Designing a nanobody against an archaeal methionine–tRNA ligase

How can one binder satisfy a run of acidic side chains, a basic loop and exposed hydrophobic patches at once? This site on an archaeal methionine–tRNA ligase presents all three, and any charge buried there needs a partner to replace the water it loses. Every structure and binding effect described here is a computational prediction, not a measurement.

Target sequence: MSVSEYERISFDKFEAVDLRVAKILDAEVHQSTRKPMYKLTLDLGELGKRTIVAGIGAFYGRDELIGKKIVVVANLAPRTIAGVVSDGMLLAAEDELNVSLIVPDKDAAPGSRIH

Starting nanobody: QVQLQESGGGSVQAGGSLTLSCAASGYTFSPSRMGWFRQAPGKENEGVAAIRIRRDKITYADSVKGRFTISRDNAKDTVYLRMNSLKPEDTAIYYCASRVIRKEGDIFFYYWGQGTQVTVSS

Predicted starting complex, target first:
Amino acid sequence: MSVSEYERISFDKFEAVDLRVAKILDAEVHQSTRKPMYKLTLDLGELGKRTIVAGIGAFYGRDELIGKKIVVVANLAPRTIAGVVSDGMLLAAEDELNVSLIVPDKDAAPGSRIH
Amino acid sequence: QVQLQESGGGSVQAGGSLTLSCAASGYTFSPSRMGWFRQAPGKENEGVAAIRIRRDKITYADSVKGRFTISRDNAKDTVYLRMNSLKPEDTAIYYCASRVIRKEGDIFFYYWGQGTQVTVSS
């Protein structure tokens, strides 16, 4: 696909996506596989606490996740994943061999909006 | 559901060779890339080699470049890892991994096989 064929969206479609800073309060292995999913308990400030399920265990250990601030889609429709309701979705960048969580560069309070 | 099954692991002397295979099935969407990762005891998961399916682009970790070759059979959704000049440091569980384009709020960046043990003795 060439750059000239790249689909563009209107700003109102982007604006409809509610992106927030979330602080990881807890990370629990959701299944006992070798590459675990995590059940993450998130602090979203004014939006309260949330639970999400994320398949990042191949790239992140529990101890490095606790206290980390990440970026989440806060208004994604909830989904049930392996018996747990996941109420949001984290953002990550990936390249050929790595997955990297998207985090604020400088300190930002939980619940901060992302533009 | 995507299923990945590795084979070809085993024990070999340093300097030896092994070829790993990964058979894949159950895709709802064609994979965008397939690759190999490894985990040695007490170590973090390490990407070893990946191939972009549509671009035929191949990437290797620096630690294996020149010794390992990834390839795939376009007709069979099978990838291979030919490992030459094996060293004790290559001892690990090797996992086949598959990346599909996320289109449904999928929480996984990769689907993973069960792993196959490779042991390289001095």

Residues are numbered sequentially along each chain, without an antibody numbering scheme. Each step mutates the incumbent, the best design so far. Mutated residues always belong to the nanobody, and the residues they contact belong to the target.

1. Problem: In the binder's CDR3 loop, Arg99 forms a salt bridge with target Glu94, and Phe108 rests against Met37 and Gly55. What does R99N/F108L do? Solution: The pair is strongly disfavored by the calculation, and no reliable binding geometry emerges. Short, neutral asparagine cannot reproduce the salt bridge, a plausible cost, although the two mutations are not separated.

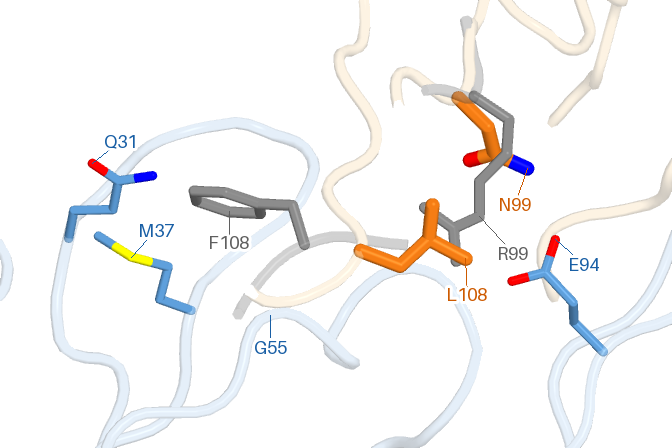
R99N/F108L beside target Gln31, Met37, Gly55 and Glu94, with old side chains gray, new ones orange and target residues blue. Throughout, dashed lines are the polar contacts of just the one model drawn; a bond that most other predictions lack is treated as absent in the text.

2. Problem: Arg52 in CDR2 pairs with target Glu96, Glu104 in CDR3 grazes Arg79, and Phe108 covers Met37 and Gly55. How does R52D/E104D/F108M fare? Solution: It is predicted to diminish binding. The model cannot place it with confidence, but aspartate at 52 would probably turn an attraction to Glu96 into a repulsion.

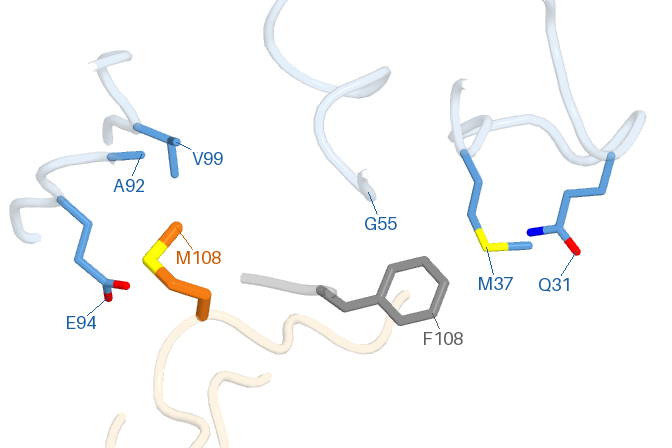
F108M with target Gln31, Met37, Gly55, Ala92, Glu94 and Val99.

3. Problem: Tyr110 in CDR3 lies against target Phe59 and hydrogen-bonds to the backbone of Glu96, Arg52's partner. What follows from R52K/Y110K? Solution: The variant comes out far behind in the prediction, with no dependable pose. Lysine keeps the charge at 52, so the likely costs are arginine's forked hydrogen-bonding group, the aromatic ring at 110, or both.

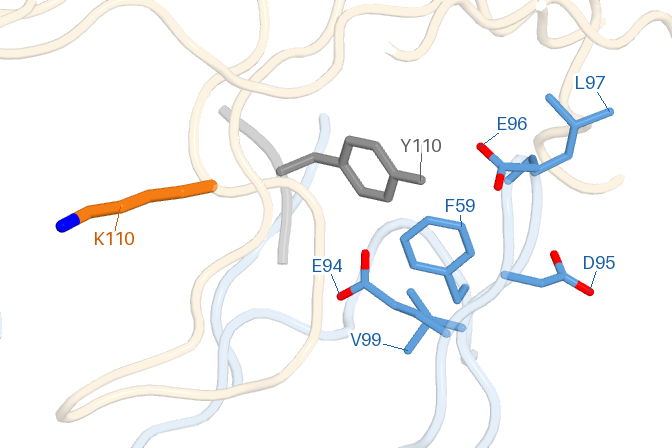
Y110K with target Phe59, Glu94 to Leu97, and Val99.

4. Problem: In CDR3, Glu104 and Gly105 brush target Arg79, Gly105 also brushes Met89, and Phe109 sits on Ala92 and Val99. What is the effect of E104D/G105I/F109L? Solution: Predicted binding is about the same, and the incumbent stays. Ile105 only grazes Arg79, while Asp104 and Leu109 make no lasting contact, suggesting that the ring at 109 is dispensable.

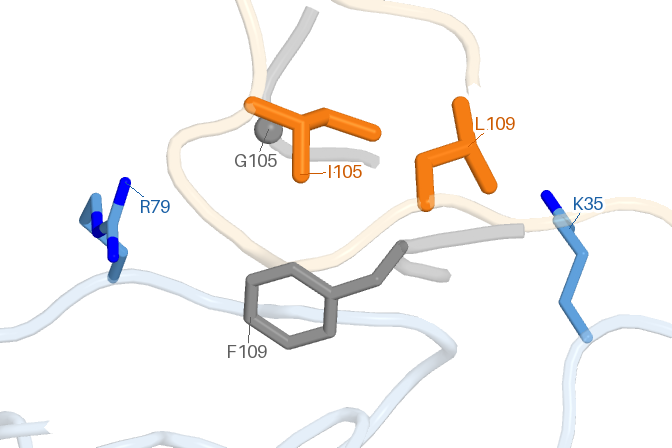
G105I/F109L with target Lys35 and Arg79.

5. Problem: Ile107 in CDR3 nestles among target Met37, Val53, Ala54 and Ile81, while Gly105 skims Arg79 and Met89. What does G105E/I107L change? Solution: The calculation shows no real preference, so neither mutation is kept. Glu105 lightly touches Arg79 and Ile81, and Leu107 just reaches Glu94. The hydrophobic packing at 107 may contribute less than it appears to.

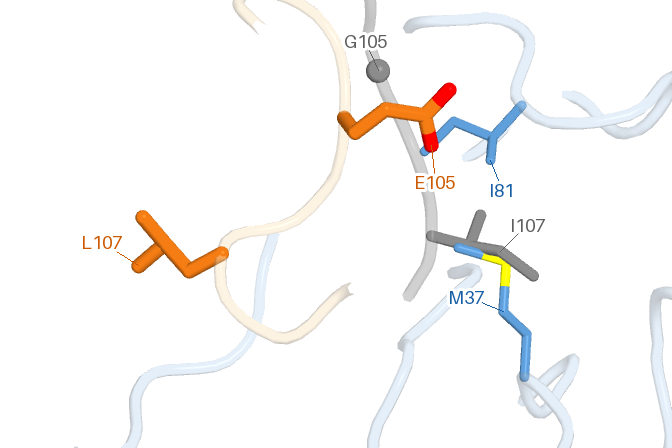
G105E/I107L with target Met37 and Ile81.

6. Problem: Arg52 bridges to target Glu96, and Phe109 contacts Ala92 and Val99. Where does R52W/F109S land? Solution: It is expected to be a weaker binder, and its pose is uncertain. Since step 4 tolerates losing the contacts at 109, suspicion falls on tryptophan, which offers Glu96 bulk but no charge.

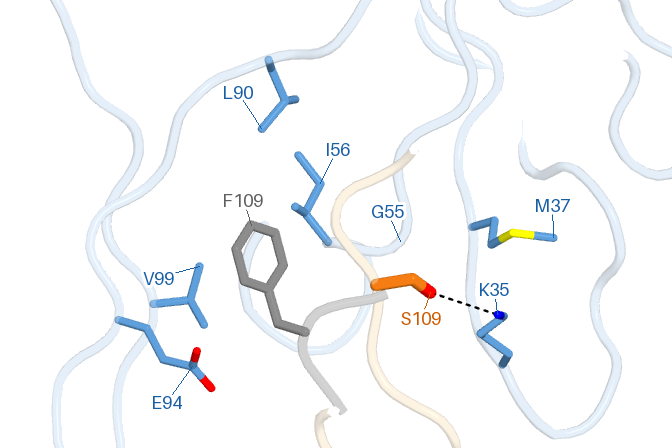
F109S with target Lys35, Met37, Gly55, Ile56, Leu90, Glu94 and Val99.

7. Problem: Ala50 in CDR2 lies just within reach of target Glu96 and Leu97, as Glu104 does of Arg79. What happens with A50F/E104G? Solution: Predicted binding falls sharply, leaving no trustworthy geometry. A phenyl ring may not fit where a methyl group sits, and glycine may loosen CDR3.

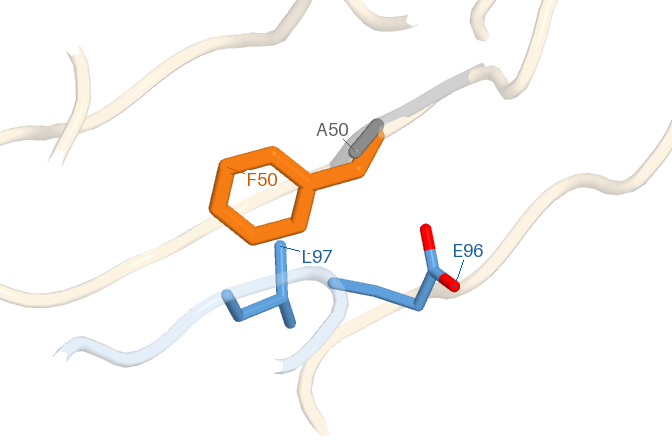
A50F with target Glu96 and Leu97.

8. Problem: R52Y/F108M replaces the arginine paired with target Glu96 and the ring lying on Met37 and Gly55. How does it compare? Solution: It is disfavored by the calculation, with no settled pose to inspect. Tyrosine can donate a hydrogen bond but lacks the positive charge that Glu96 seems to need. Methionine may also contribute.

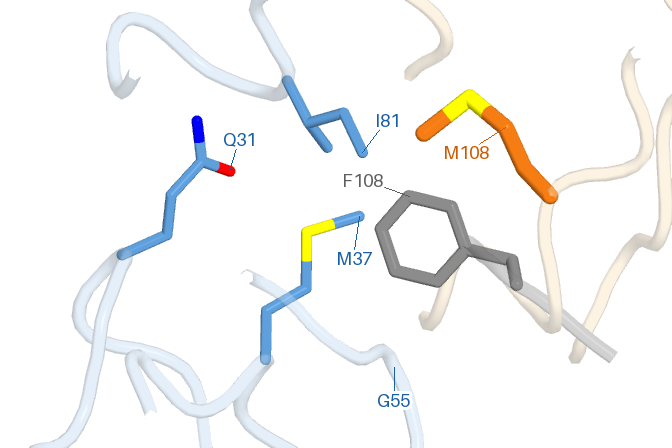
F108M with target Gln31, Met37, Gly55 and Ile81.

9. Problem: Ala50 borders target Glu96 and Leu97, Arg99 pairs with Glu94, and Phe108 meets Met37 and Gly55. What comes of A50M/R99S/F108H? Solution: The variant comes out behind in the prediction and cannot be placed reliably. As in step 1, losing Arg99's salt bridge is a reasonable suspect, though crowding at 50 or polarity at 108 could matter too.

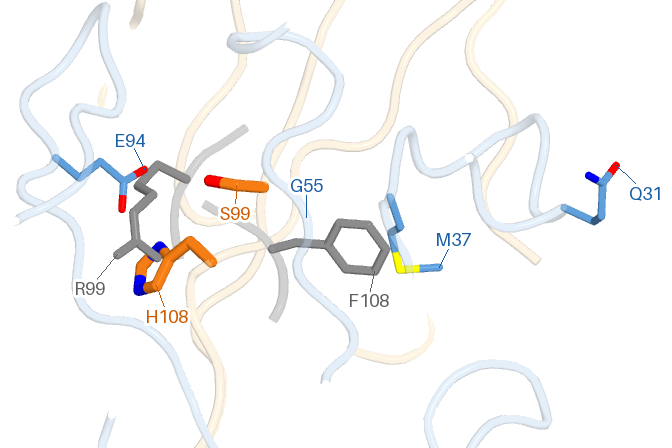
R99S/F108H with target Gln31, Met37, Gly55 and Glu94.

10. Problem: R52K/F108Y keeps a cation at the position facing target Glu96 and a ring at the one facing Met37 and Gly55. What results? Solution: The pair is predicted to diminish binding, and its contacts are unresolved. Charge alone may be insufficient at 52, or the added hydroxyl at 108 may be hard to accommodate.

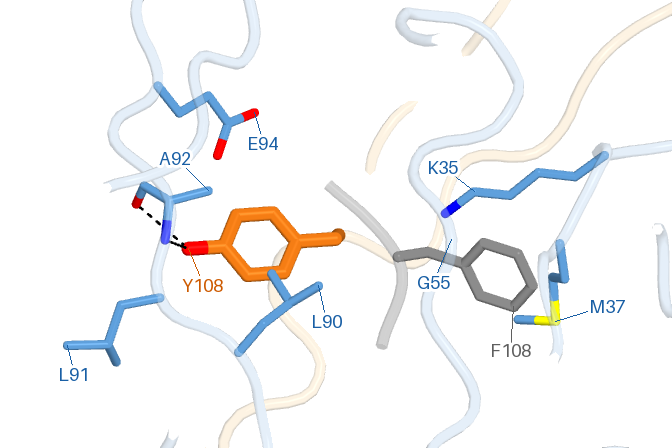
F108Y with target Lys35, Met37, Gly55, Leu90 to Ala92, and Glu94.

11. Problem: Phe108 leans on target Met37 and Gly55, and Phe109 on Ala92 and Val99. What does F108L/F109N do? Solution: The modelled interface improves, and this variant becomes the incumbent. Leu108 now contacts Ala92, while Asn109 has no steady partner. The loop may settle more easily without two bulky rings, with leucine taking over part of Phe109's patch. F108L also appears in step 1, which strengthens the case against R99N there.

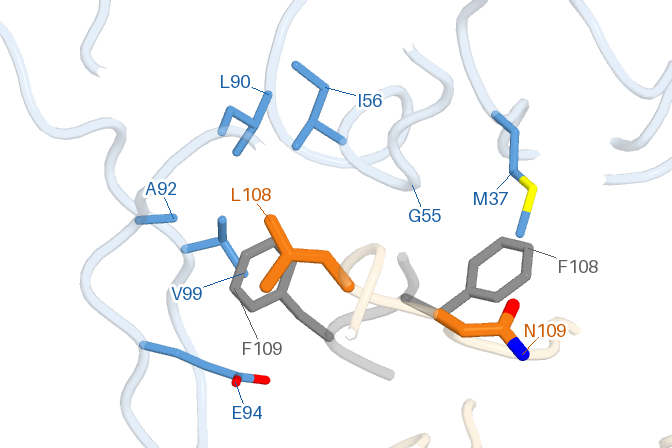
F108L/F109N with target Met37, Gly55, Ile56, Leu90, Ala92, Glu94 and Val99.

12. Problem: Ile107 now touches target Met37 and Ile81 and shares a backbone hydrogen bond with Gly55. Phe29 in CDR1 has no consistent contact. How does F29D/I107N fare? Solution: It is predicted to boost binding, and both mutations carry forward. Asn107 retains the Gly55 bond and the Ile81 contact, while Asp29 stays unengaged. These contacts do not explain the gain.

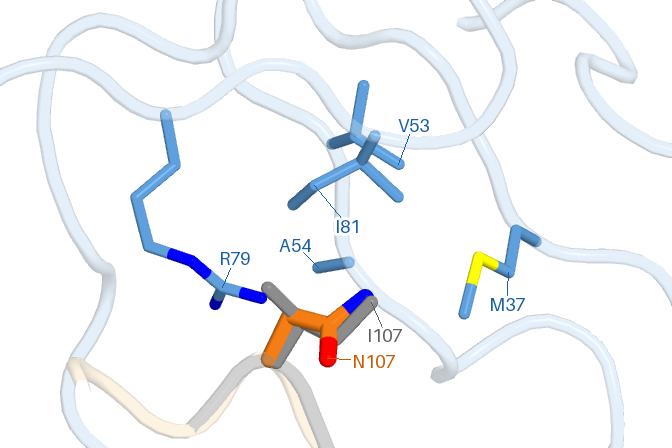
I107N with target Met37, Val53, Ala54, Arg79 and Ile81.

13. Problem: Arg33 in CDR1 pairs with target Glu94 and lies against Glu96. In CDR3, Asp106 sits near the like-charged Glu94, and Asn109 grazes Met37. What follows from R33Y/D106H/N109I? Solution: The modelled interface deteriorates. Tyr33 hydrogen-bonds to the Glu96 backbone, His106 rests on Arg79 and Ile81, Ile109 skims Gly55, and binder Lys57 reaches Glu96. However, the salt bridge from 33 disappears, binder Gly105 loses its backbone bond to Arg79, and Asn107 releases Gly55 and Ile81. These losses probably outweigh the new packing.

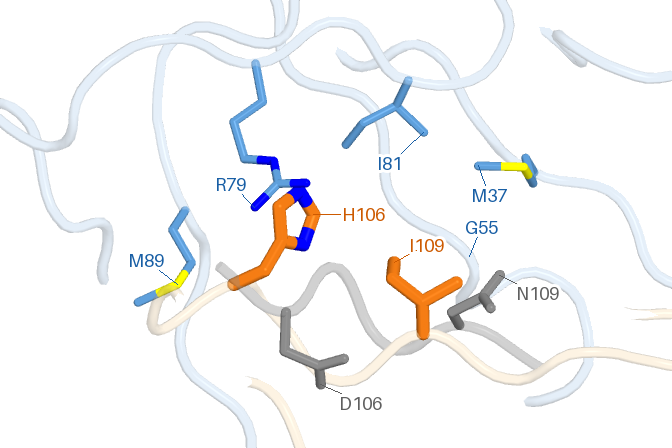
D106H/N109I with target Met37, Gly55, Arg79, Ile81 and Met89.

14. Problem: Thr59 in CDR2 contacts target Glu96 and Leu97, Asn107 holds Gly55 and Ile81, and Leu108 rests on Gly55 in this incumbent. What is the effect of T59W/N107L/L108Y? Solution: The variant is expected to be a much weaker binder, with no credible pose. Large rings at 59 and 108 may overfill the interface, but no single mutation can be blamed.

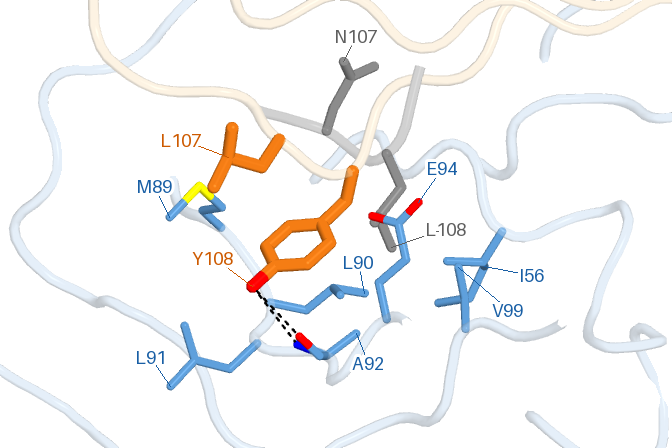
N107L/L108Y with target Ile56, Met89 to Ala92, Glu94 and Val99.

15. Problem: Arg33 engages target Glu94 and Glu96, while Tyr110 now touches Phe59 and Val99 and hydrogen-bonds to Glu94. Where does R33K/Y110H land? Solution: It comes out about level in the prediction, and the incumbent stays. Lys33 keeps the Glu94 salt bridge and bonds to the backbones of Asp95 and Glu96, and His110 still meets Phe59. Binder Lys57 gains contact with Glu96, and Leu108 shifts from Gly55 to Ile56. A cation at 33 and a ring at 110 appear to preserve what matters.

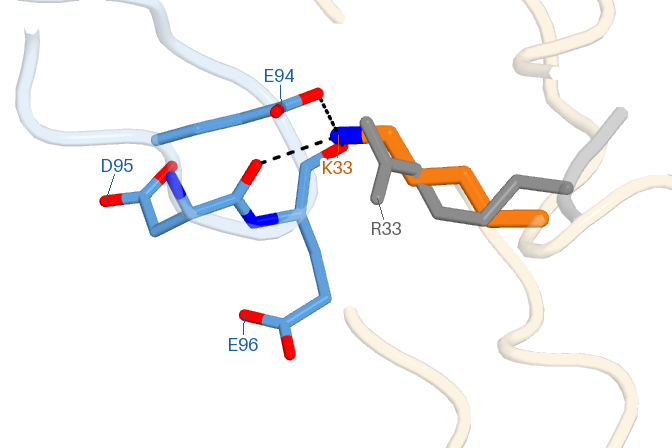
R33K with target Glu94, Asp95 and Glu96.

16. Problem: Ser32 in CDR1 and Arg54 in CDR2 have no steady partners, and Asp106 lies near target Glu94. What happens with S32I/R54K/D106E? Solution: The trio is favored by the calculation and joins the incumbent. Glu106 forms a salt bridge with Lys35 and touches Ile81. Binder Arg33 adds a bridge to Glu96, and Asn107 meets Met89 and bonds to the Leu90 backbone. In exchange, binder Gln39 and Tyr95 let go of Lys35, and Gly105 of Arg79. Because Ile32 and Lys54 remain unengaged, glutamate's longer reach toward an opposite charge is a plausible explanation, though it is not tested alone.

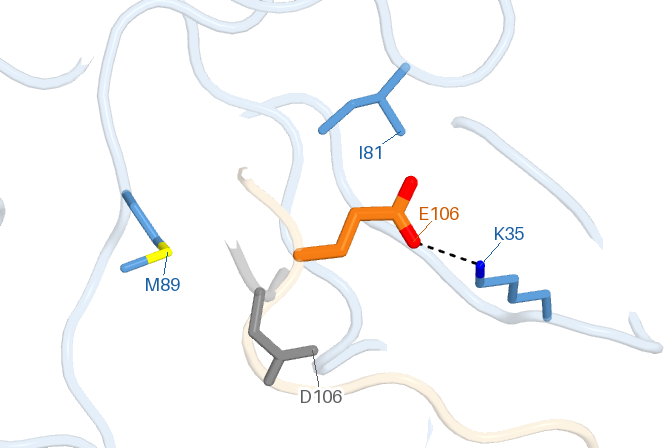
D106E with target Lys35, Ile81 and Met89.

17. Problem: Arg52 pairs with target Glu96, Asn107 engages Met89 and Leu90, and Asn109 now hydrogen-bonds to Lys35. What does R52E/N107R/N109H do? Solution: It is predicted to diminish binding greatly. Glu52 faces Glu96 with the same charge, Arg107 merely brushes Arg79, and His109 finds no partner. Binder Arg33 loses its bonds to Asp95 and the Glu96 side chain, and Glu106 loses its bridge to Lys35. Charge reversal and a disturbed CDR3 probably both contribute.

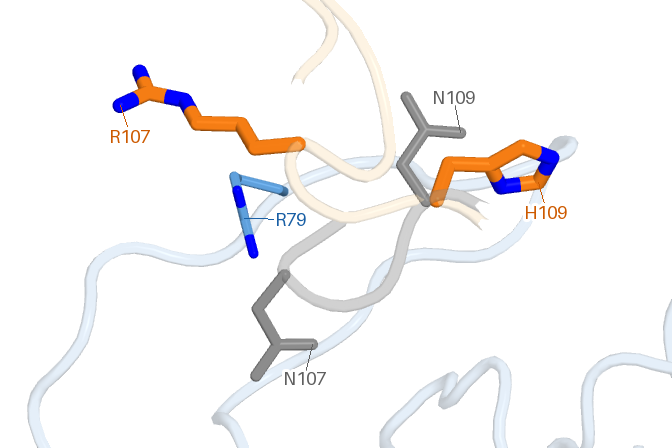
N107R/N109H with target Arg79.

The best design overall is the incumbent from step 16, which carries F29D/S32I/R54K/D106E/I107N/F108L/F109N. It comes out far ahead of the start in the prediction, and its interface is modelled with confidence.

Final nanobody: QVQLQESGGGSVQAGGSLTLSCAASGYTDSPIRMGWFRQAPGKENEGVAAIRIKRDKITYADSVKGRFTISRDNAKDTVYLRMNSLKPEDTAIYYCASRVIRKEGENLNYYWGQGTQVTVSS

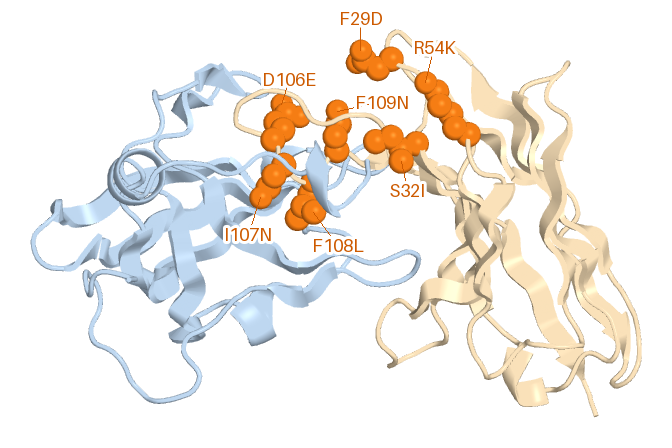
The whole final complex, with the target pale blue, the binder pale orange and side chains that differ from the start as orange spheres.

The predictions favor positive charge against target Glu94 and Glu96, supplied by binder Arg33, Arg52 and Arg99. Lysine appears acceptable at 33, but every variant replacing Arg52 or Arg99 falls behind, always alongside other mutations. Target Phe59 is covered by the rings of binder Phe37, Tyr110 and Trp112. Of these only 110 is varied, and histidine seems tolerable there.

In CDR3, the predictions favor modest side chains matched to their neighbors: glutamate at 106 and asparagine at 109 for target Lys35, asparagine at 107 for the Leu90 backbone, and leucine at 108 for Ala92 and Val99. They argue against combinations that put acid at 52, bulk at 50 or 59, or lysine in place of the ring at 110.